The binder covers a patch of a DUF4912 domain-containing protein from Paenibacillus, made of β-strands and neighboring loops that mix hydrophobic and charged side chains.

Target: MHAAISGQLVIADRVTDNYEARAHCIQNVRNVVHIRTFPSVTLFYLWAKVLFYGTDHGVVWIKVYDADHQTVWEKKCEGLVNKRVSPAPAGLDMAFQPRFVVHEEGLFHFVMTDADGETLAHYPLYIASLDPS

Starting design, an 88-residue minibinder: MFQVIDVPELEASLLILVADLIEEAEENDPRALAEEYKKKGLTFDYLSLKKALEEGGSLYVYYGDFKYEIAIDLENRTASAVRKGKRQ

Predicted starting complex, target first:
Amino acid sequence: MHAAISGQLVIADRVTDNYEARAHCIQNVRNVVHIRTFPSVTLFYLWAKVLFYGTDHGVVWIKVYDADHQTVWEKKCEGLVNKRVSPAPAGLDMAFQPRFVVHEEGLFHFVMTDADGETLAHYPLYIASLDPS
Amino acid sequence: MFQVIDVPELEASLLILVADLIEEAEENDPRALAEEYKKKGLTFDYLSLKKALEEGGSLYVYYGDFKYEIAIDLENRTASAVRKGKRQ
Repeated sequence: MHAAISGQLVIADRVTDNYEARAHCIQNVRNVVHIRTFPSVTLFYLWAKVLFYGTDHGVVWIKVYDADHQTVWEKKCEGLVNKRVSPAPAGLDMAFQPRFVVHEEGLFHFVMTDADGETLAHYPLYIASLDPS
Repeated sequence: MFQVIDVPELEASLLILVADLIEEAEENDPRALAEEYKKKGLTFDYLSLKKALEEGGSLYVYYGDFKYEIAIDLENRTASAVRKGKRQ
């Protein structure tokens, strides 16, 4: 059985619009981000894709969890509708700048769920200390 | 005698506000942002903000009773805050 909605997440240094190409530019996809001084706030981008199968609207949640499973950022995306023109696959792309404070190095989890809490995407990002003390 | 303030909560609030400022500065005039953020309790020189966003580096701000040095790391896409002293 197909899920009604699927998703993808990417962490990058920057996401911009290319209006001539009708596309997003995703610059420098990251698996690790280095921090010189804690605490620091994040300034990178989160790119999200939502695909619709058999529906024309939806709701998703995007949440960020720290290594201790505490939610440090969240966004409810309501009223999502298809933004594409046939024959492109139905859905939409979004960009966010999740803002949260990092107190120590560790593995962070960016998670997209549907309204029922079913996971649609998961992106792990390690945030590392640059300077050993 | 002095009163001890919970620094971690104040610094976290400051850092979130700074992140909002940096995001808005990508689309808005730094001078107008300086006036807006002053109402939110964050005071800074708008020319210093412009320079820090273009080159990275430090921006000095006043928040609450304290002066802070904000270091913007353009390469690693983070910002940090270090308390530098009391405002007055």

The binder's first helix lies across the target's Pro39, Val41, Leu43 and Val101, while its third strand pairs with the target's backbone at Val41. All structures and binding effects here come from computation, not measurement. Each trial edits the working design, the best binder so far, and is compared with it.

## Trial 1: A19K

What happens when A19K puts a long, charged side chain in the first helix?

Prediction: The variant ranks worse and is dropped. Ala19 sits against target Val41 and Arg99; with lysine, the binder has no reliable placement. Crowding, or positive charge near the arginine, may be responsible.

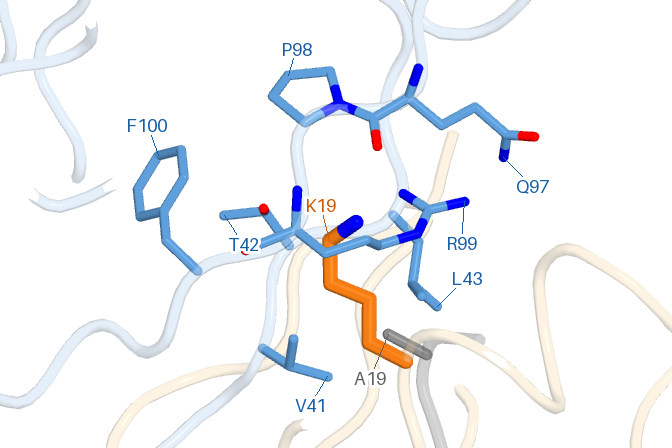
A19K, laid onto the earlier design's pose near Val41 and Arg99, with the old side chain gray, the new one orange and target residues blue. Dashes in these pictures mark polar contacts in a single prediction; the text counts only contacts that most of the models share.

## Trial 2: S80I

How does the third strand respond to S80I?

Prediction: Computed binding goes down, so serine stays. Ser80 rests against target Thr37 and Ser40, and the variant finds no convincing pose. Branched isoleucine probably needs more room than this spot offers.

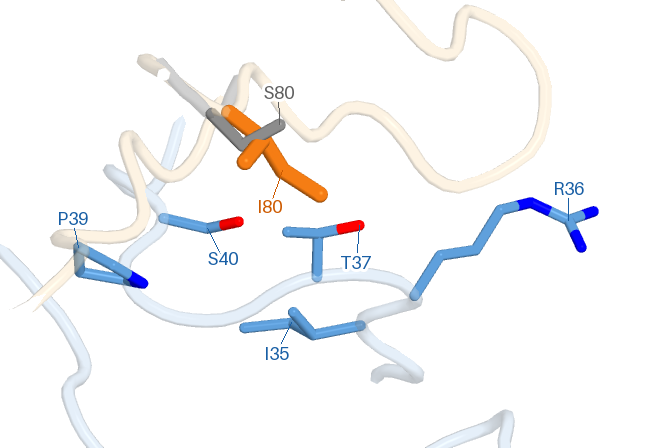
S80I, laid onto the earlier design's pose near target Thr37 and Ser40.

## Trial 3: E26D/E75D/A79F

What comes of E26D/E75D/A79F, which shortens two acids and enlarges a strand residue?

Prediction: The trio underperforms in silico and is discarded. Glu26 forms a salt bridge with target Arg14, Glu75 grazes target Asp13 and Arg30, and Ala79 hydrogen-bonds to target Ser40 and Val41 through its backbone. The variant's placement is uncertain, and no single edit can be blamed.

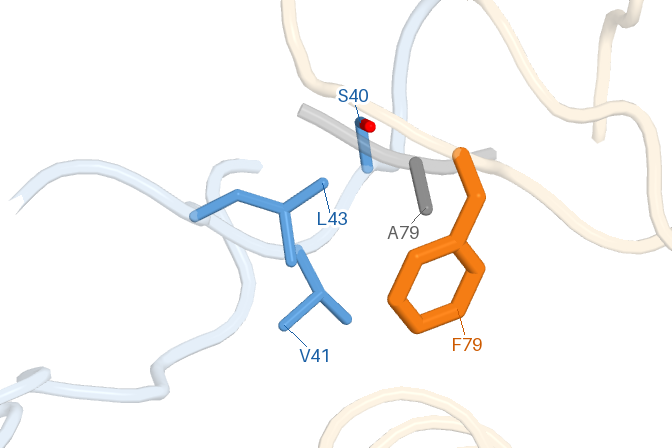
A79F beside target Ser40, Val41 and Leu43.

## Trial 4: I22M/E26K

How does the helix take I22M/E26K?

Prediction: It ranks worse, and neither edit is kept. Ile22's contact with target Leu43 and Glu26's salt bridge give way to an unresolved pose. Lysine could repel target Arg14, although methionine's effect cannot be separated out.

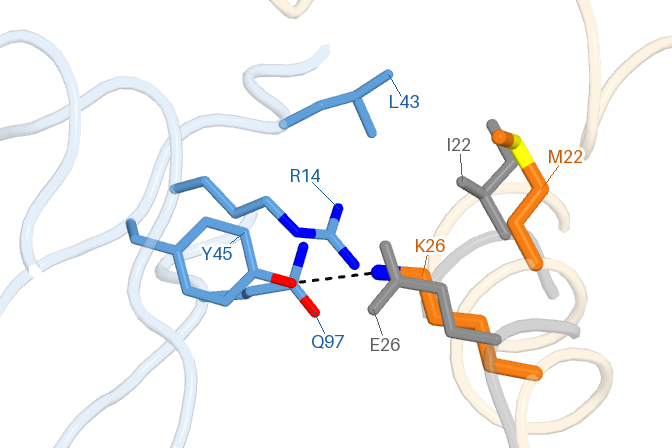
I22M/E26K near target Arg14 and Leu43.

## Trial 5: L15N

What does L15N, a polar swap of similar size, do in the helix?

Prediction: Computed binding falls, and leucine remains. Leu15 nestles among target Pro39, Ser40, Val41 and Val101, whereas the asparagine variant has no dependable pose. This largely hydrophobic patch likely offers an amide too few hydrogen-bond partners.

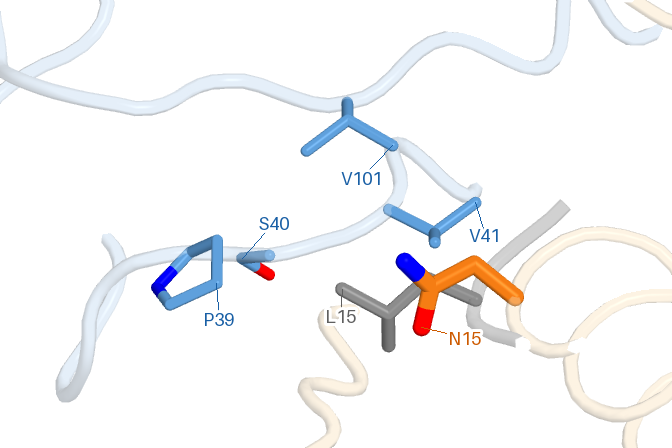
L15N among target Pro39, Ser40, Val41 and Val101.

## Trial 6: T78M

What follows when T78M lengthens a side chain on the third strand?

Prediction: The variant ranks better and becomes the working design. Thr78 touches only target Ile35; methionine also reaches Ser40, Val41, Thr42 and Phe44, suggesting that its flexible, nonpolar chain fills unused space. Elsewhere, binder Glu23 gains a salt bridge to target Arg99 and binder Glu75 a backbone hydrogen bond to Arg30, while binder Asp73 loses its bridge to Arg36.

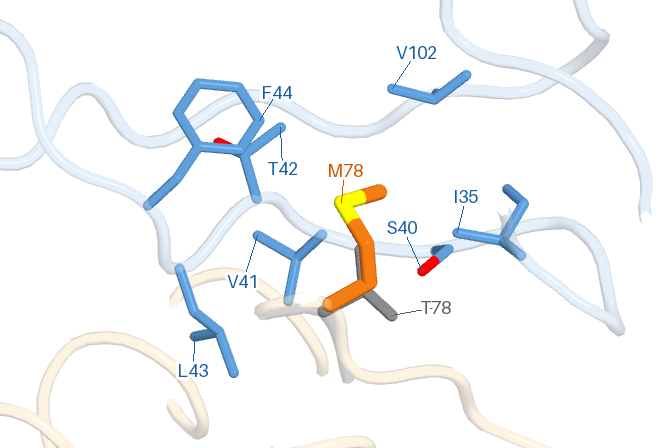
T78M with target Ile35, Thr42 and Phe44.

## Trial 7: S80G

What if S80G removes a strand side chain altogether?

Prediction: Glycine outperforms serine in silico and is kept. It only brushes target Thr37, Pro39 and Ser40, and binder Ala79 loses its hydrogen bond to Ser40. These losses do not explain the gain, but alongside S80I the result suggests a tight spot.

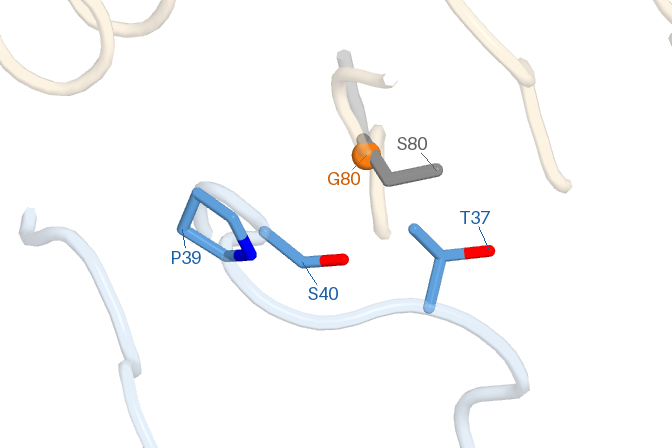
S80G near target Thr37, Pro39 and Ser40.

## Trial 8: E26A/A81P

How does E26A/A81P, one edit in the helix and one in the strand, fare?

Prediction: Computed binding drops sharply, and both are rejected. Ala26 loses the salt bridge to target Arg14, and Pro81 loses the backbone hydrogen bond to target Pro39. Binder contacts with target Leu43 and Phe44 also thin out. Proline has no amide hydrogen and plausibly disrupts strand pairing, though it is not tested alone.

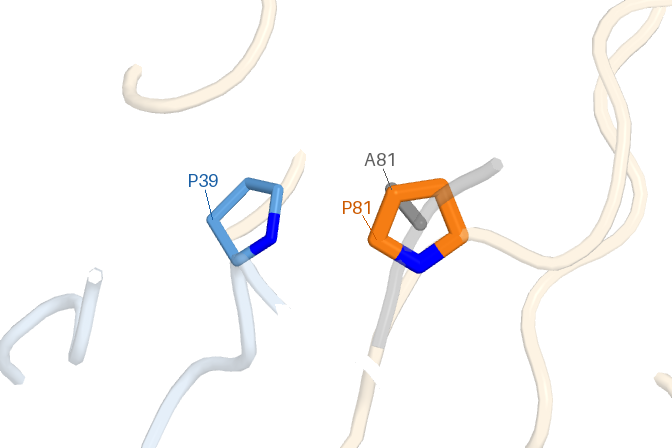
A81P next to target Pro39.

## Trial 9: N76S

What does N76S change in the loop before the third strand?

Prediction: The ranking holds about level, and Asn76 stays. Asparagine touches target His34 and hydrogen-bonds to its backbone, while serine merely skims that area. Binder Glu75's bond to target Arg30 also disappears, so these loop contacts seem dispensable.

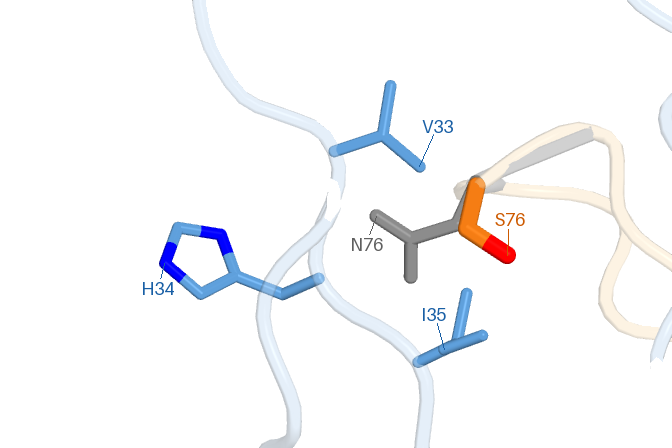
N76S beside target Val33, His34 and Ile35.

## Trial 10: P8S/R77N

Where does P8S/R77N, in the helix and that same loop, leave the design?

Prediction: It ranks better, and both edits carry forward. Position 8 makes no lasting target contact either way. Arg77 lies near the like-charged target Arg14; Asn77 removes that pairing, hydrogen-bonds to target Asp13 and keeps the backbone bond to Leu43. Reduced repulsion may help, but Ser8 could contribute too.

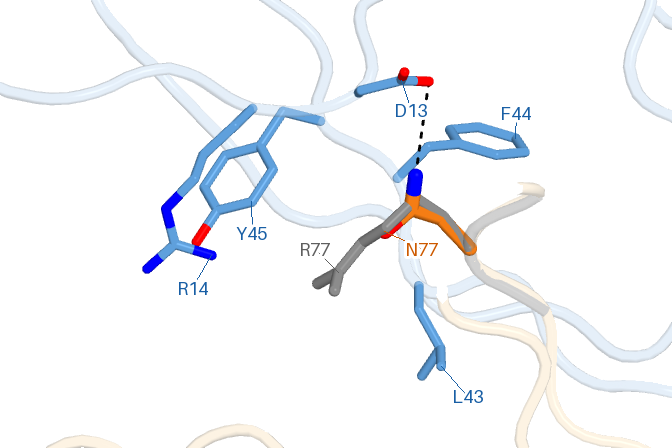
R77N with target Asp13, Arg14 and Leu43.

## Trial 11: L15F/I22L/E23D

How do three conservative helix edits, L15F/I22L/E23D, work together?

Prediction: They underperform in silico and are set aside. Phe15 meets the same target residues as leucine, but Leu22 nearly loses touch with target Leu43. Asp23 trades the salt bridge to target Arg99 for a hydrogen bond to Gln97. Shape and reach may matter even when chemistry is preserved.

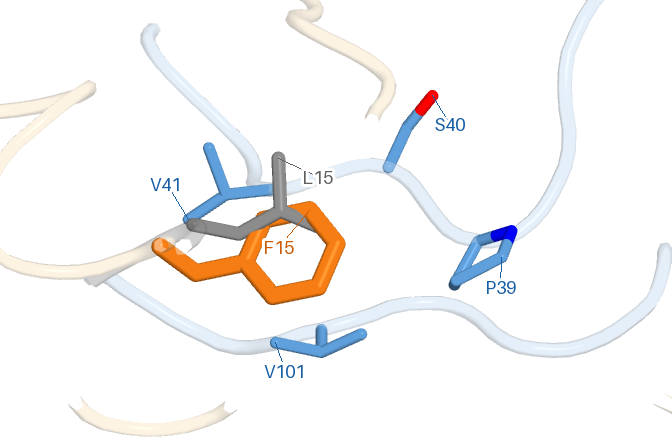
L15F against target Pro39, Val41 and Val101.

## Trial 12: S13E/I16L

What is the effect of S13E/I16L, also in the helix?

Prediction: Computed binding goes up, and the pair joins the working design. Neither residue at position 13 holds a target contact. Ile16 leans on target Arg99, and leucine adds Val101. A closer hydrophobic fit is plausible, as is a steadier helix from either edit.

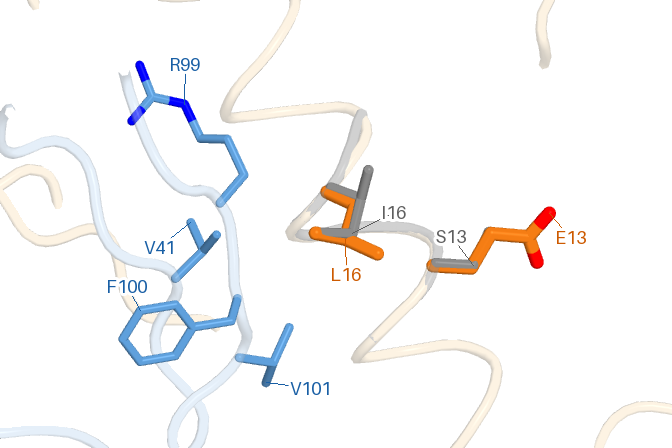
S13E/I16L with target Arg99 and Val101.

## Trial 13: E11V/A81Y

What happens when E11V/A81Y brings valine to the helix and tyrosine to the strand?

Prediction: The pair ranks better and is retained. Val11 settles against target Pro39, which glutamate only grazes. Tyr81 preserves alanine's backbone bond to that proline, adds packing against it and gains a backbone hydrogen bond with target Thr37. Covering the proline's nonpolar ring probably helps, with the credit unresolved between the edits.

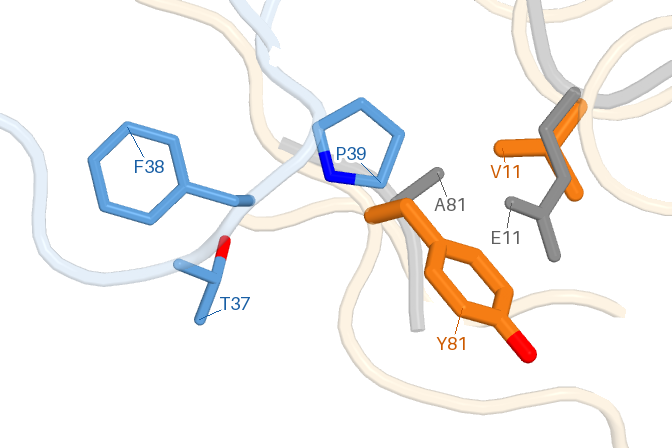
A81Y/E11V around target Thr37, Phe38 and Pro39.

## Trial 14: A19Y

How does an aromatic ring, introduced by A19Y, suit the helix?

Prediction: Tyrosine underperforms alanine in silico and is dropped. It keeps the contacts with target Val41 and Arg99 and hydrogen-bonds to the backbone of Gln97. However, binder Glu23 loses both its Gln97 contact and its Arg99 salt bridge, so the ring appears to displace a useful neighbor.

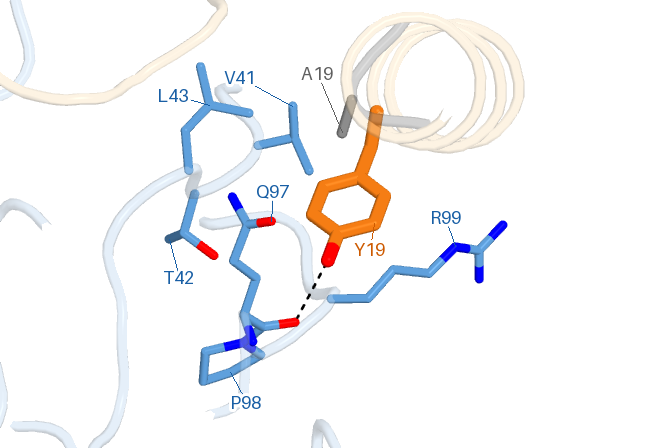
A19Y near target Val41, Gln97 and Arg99.

## Trial 15: V11F/A19M

What about V11F/A19M, two larger hydrophobic residues in the helix?

Prediction: The variant ranks far worse, so Val11 and Ala19 remain. Their contacts with target Pro39, Val41 and Arg99 give way to an uncertain pose. Phenylalanine may share the blame, but every larger residue tried at position 19 is consistent with limited room there.

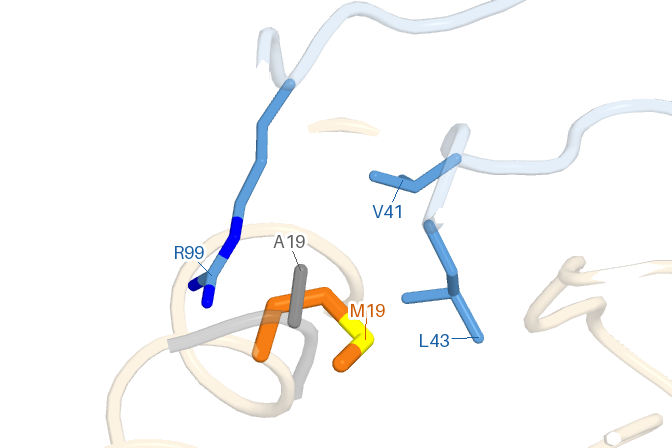
A19M beside target Val41, Leu43 and Arg99.

## Trial 16: L16I/M78K

What results from L16I/M78K, which restores isoleucine to the helix and puts a charge on the strand?

Prediction: Computed binding falls steeply, and neither edit survives. Leu16 lies against target Arg99 and Val101, and Met78 against Ile35 and Phe44, but the variant cannot be placed reliably. Earlier working designs tolerate Ile16, so lysine in hydrophobic surroundings is the likelier cause.

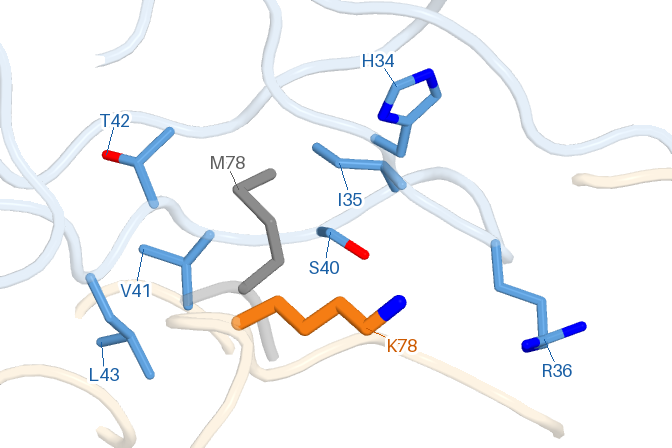
M78K among target Ile35, Val41 and Thr42.

## Trial 17: E23M/E75M/N77G

How does E23M/E75M/N77G, replacing three polar side chains in the helix and loop, compare?

Prediction: It ranks worse and is not adopted. Met23 still touches target Gln97 but cannot form the Arg99 salt bridge. Met75 keeps the backbone bond to target Arg30. Gly77 bonds to the backbone of target Leu43 and Phe44 but loses the Asp13 hydrogen bond. Either lost polar contact could matter.

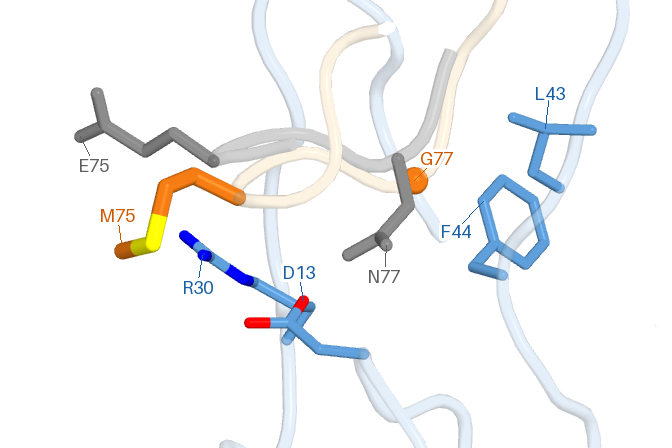
N77G/E75M near target Asp13, Arg30, Leu43 and Phe44.

## Trial 18: E26Q/L59F/D73L

What does E26Q/L59F/D73L do across the helix, first strand and loop?

Prediction: It outperforms the working design in silico and replaces it. Leu73 lies against target His34 and Leu130, where aspartate only skirts His34 and Arg36. Gln26 gives up the salt bridge to target Arg14 and a hydrogen bond to Tyr45, while position 59 stays out of contact. Binder Asn77 gains a backbone bond to target Phe44, and binder Asn76 leaves His34. The new hydrophobic contact may offset the losses, though no edit is isolated.

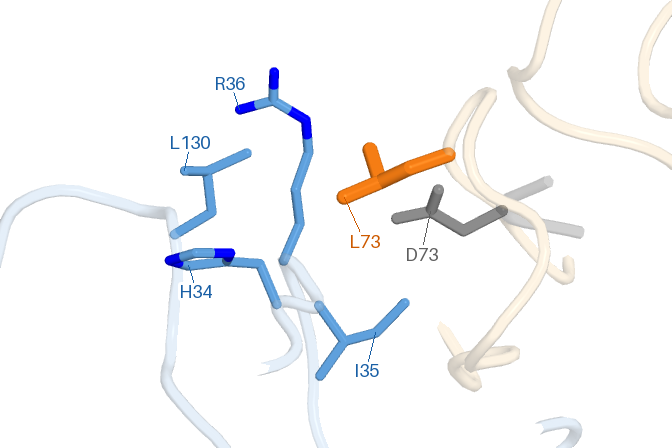
D73L with target His34, Arg36 and Leu130.

## The final design

The best design overall comes from trial 18. It ranks far better than the start, with a confidently predicted interface, and carries P8S/E11V/S13E/I16L/E26Q/L59F/D73L/R77N/T78M/S80G/A81Y.

Final sequence: MFQVIDVSELVAELLLLVADLIEEAQENDPRALAEEYKKKGLTFDYLSLKKALEEGGSFYVYYGDFKYEIAILLENNMAGYVRKGKRQ

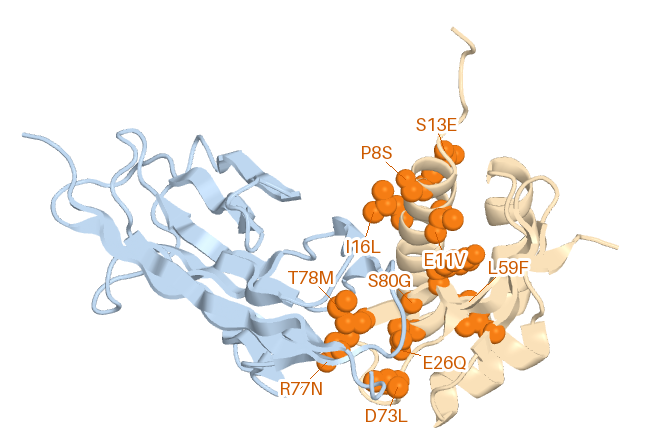
The final complex, with the target pale blue, the binder pale orange and side chains that differ from the start as orange spheres.

## What the target wants

The predictions favor a binder strand that pairs with the target's backbone, through Asn77, Ala79 and Tyr81 to target Phe44, Leu43, Val41 and Pro39. Position 78 suits a long nonpolar side chain reaching target Ile35 and Phe44, and position 80 does best with glycine. On combined-edit evidence, position 77 favors a neutral hydrogen-bonding residue near target Asp13, position 81 an aromatic over Pro39, and position 73 a hydrophobic residue by Leu130.

On the helix, the predictions favor hydrophobic Leu15, Leu16 and Ile22 over target Val41, Val101 and Leu43, with small Ala19 between them. Glu23 supplies the charge, engaging target Arg99, Arg14 and Tyr45 in the final model, where no acid remains at position 26.

The choices to avoid are bulk at 19 or 80 and a polar residue at 15. Less certainly, the predictions also disfavor charge at 78, proline at 81, positive residues near target Arg14, and shortening or neutralizing Glu23.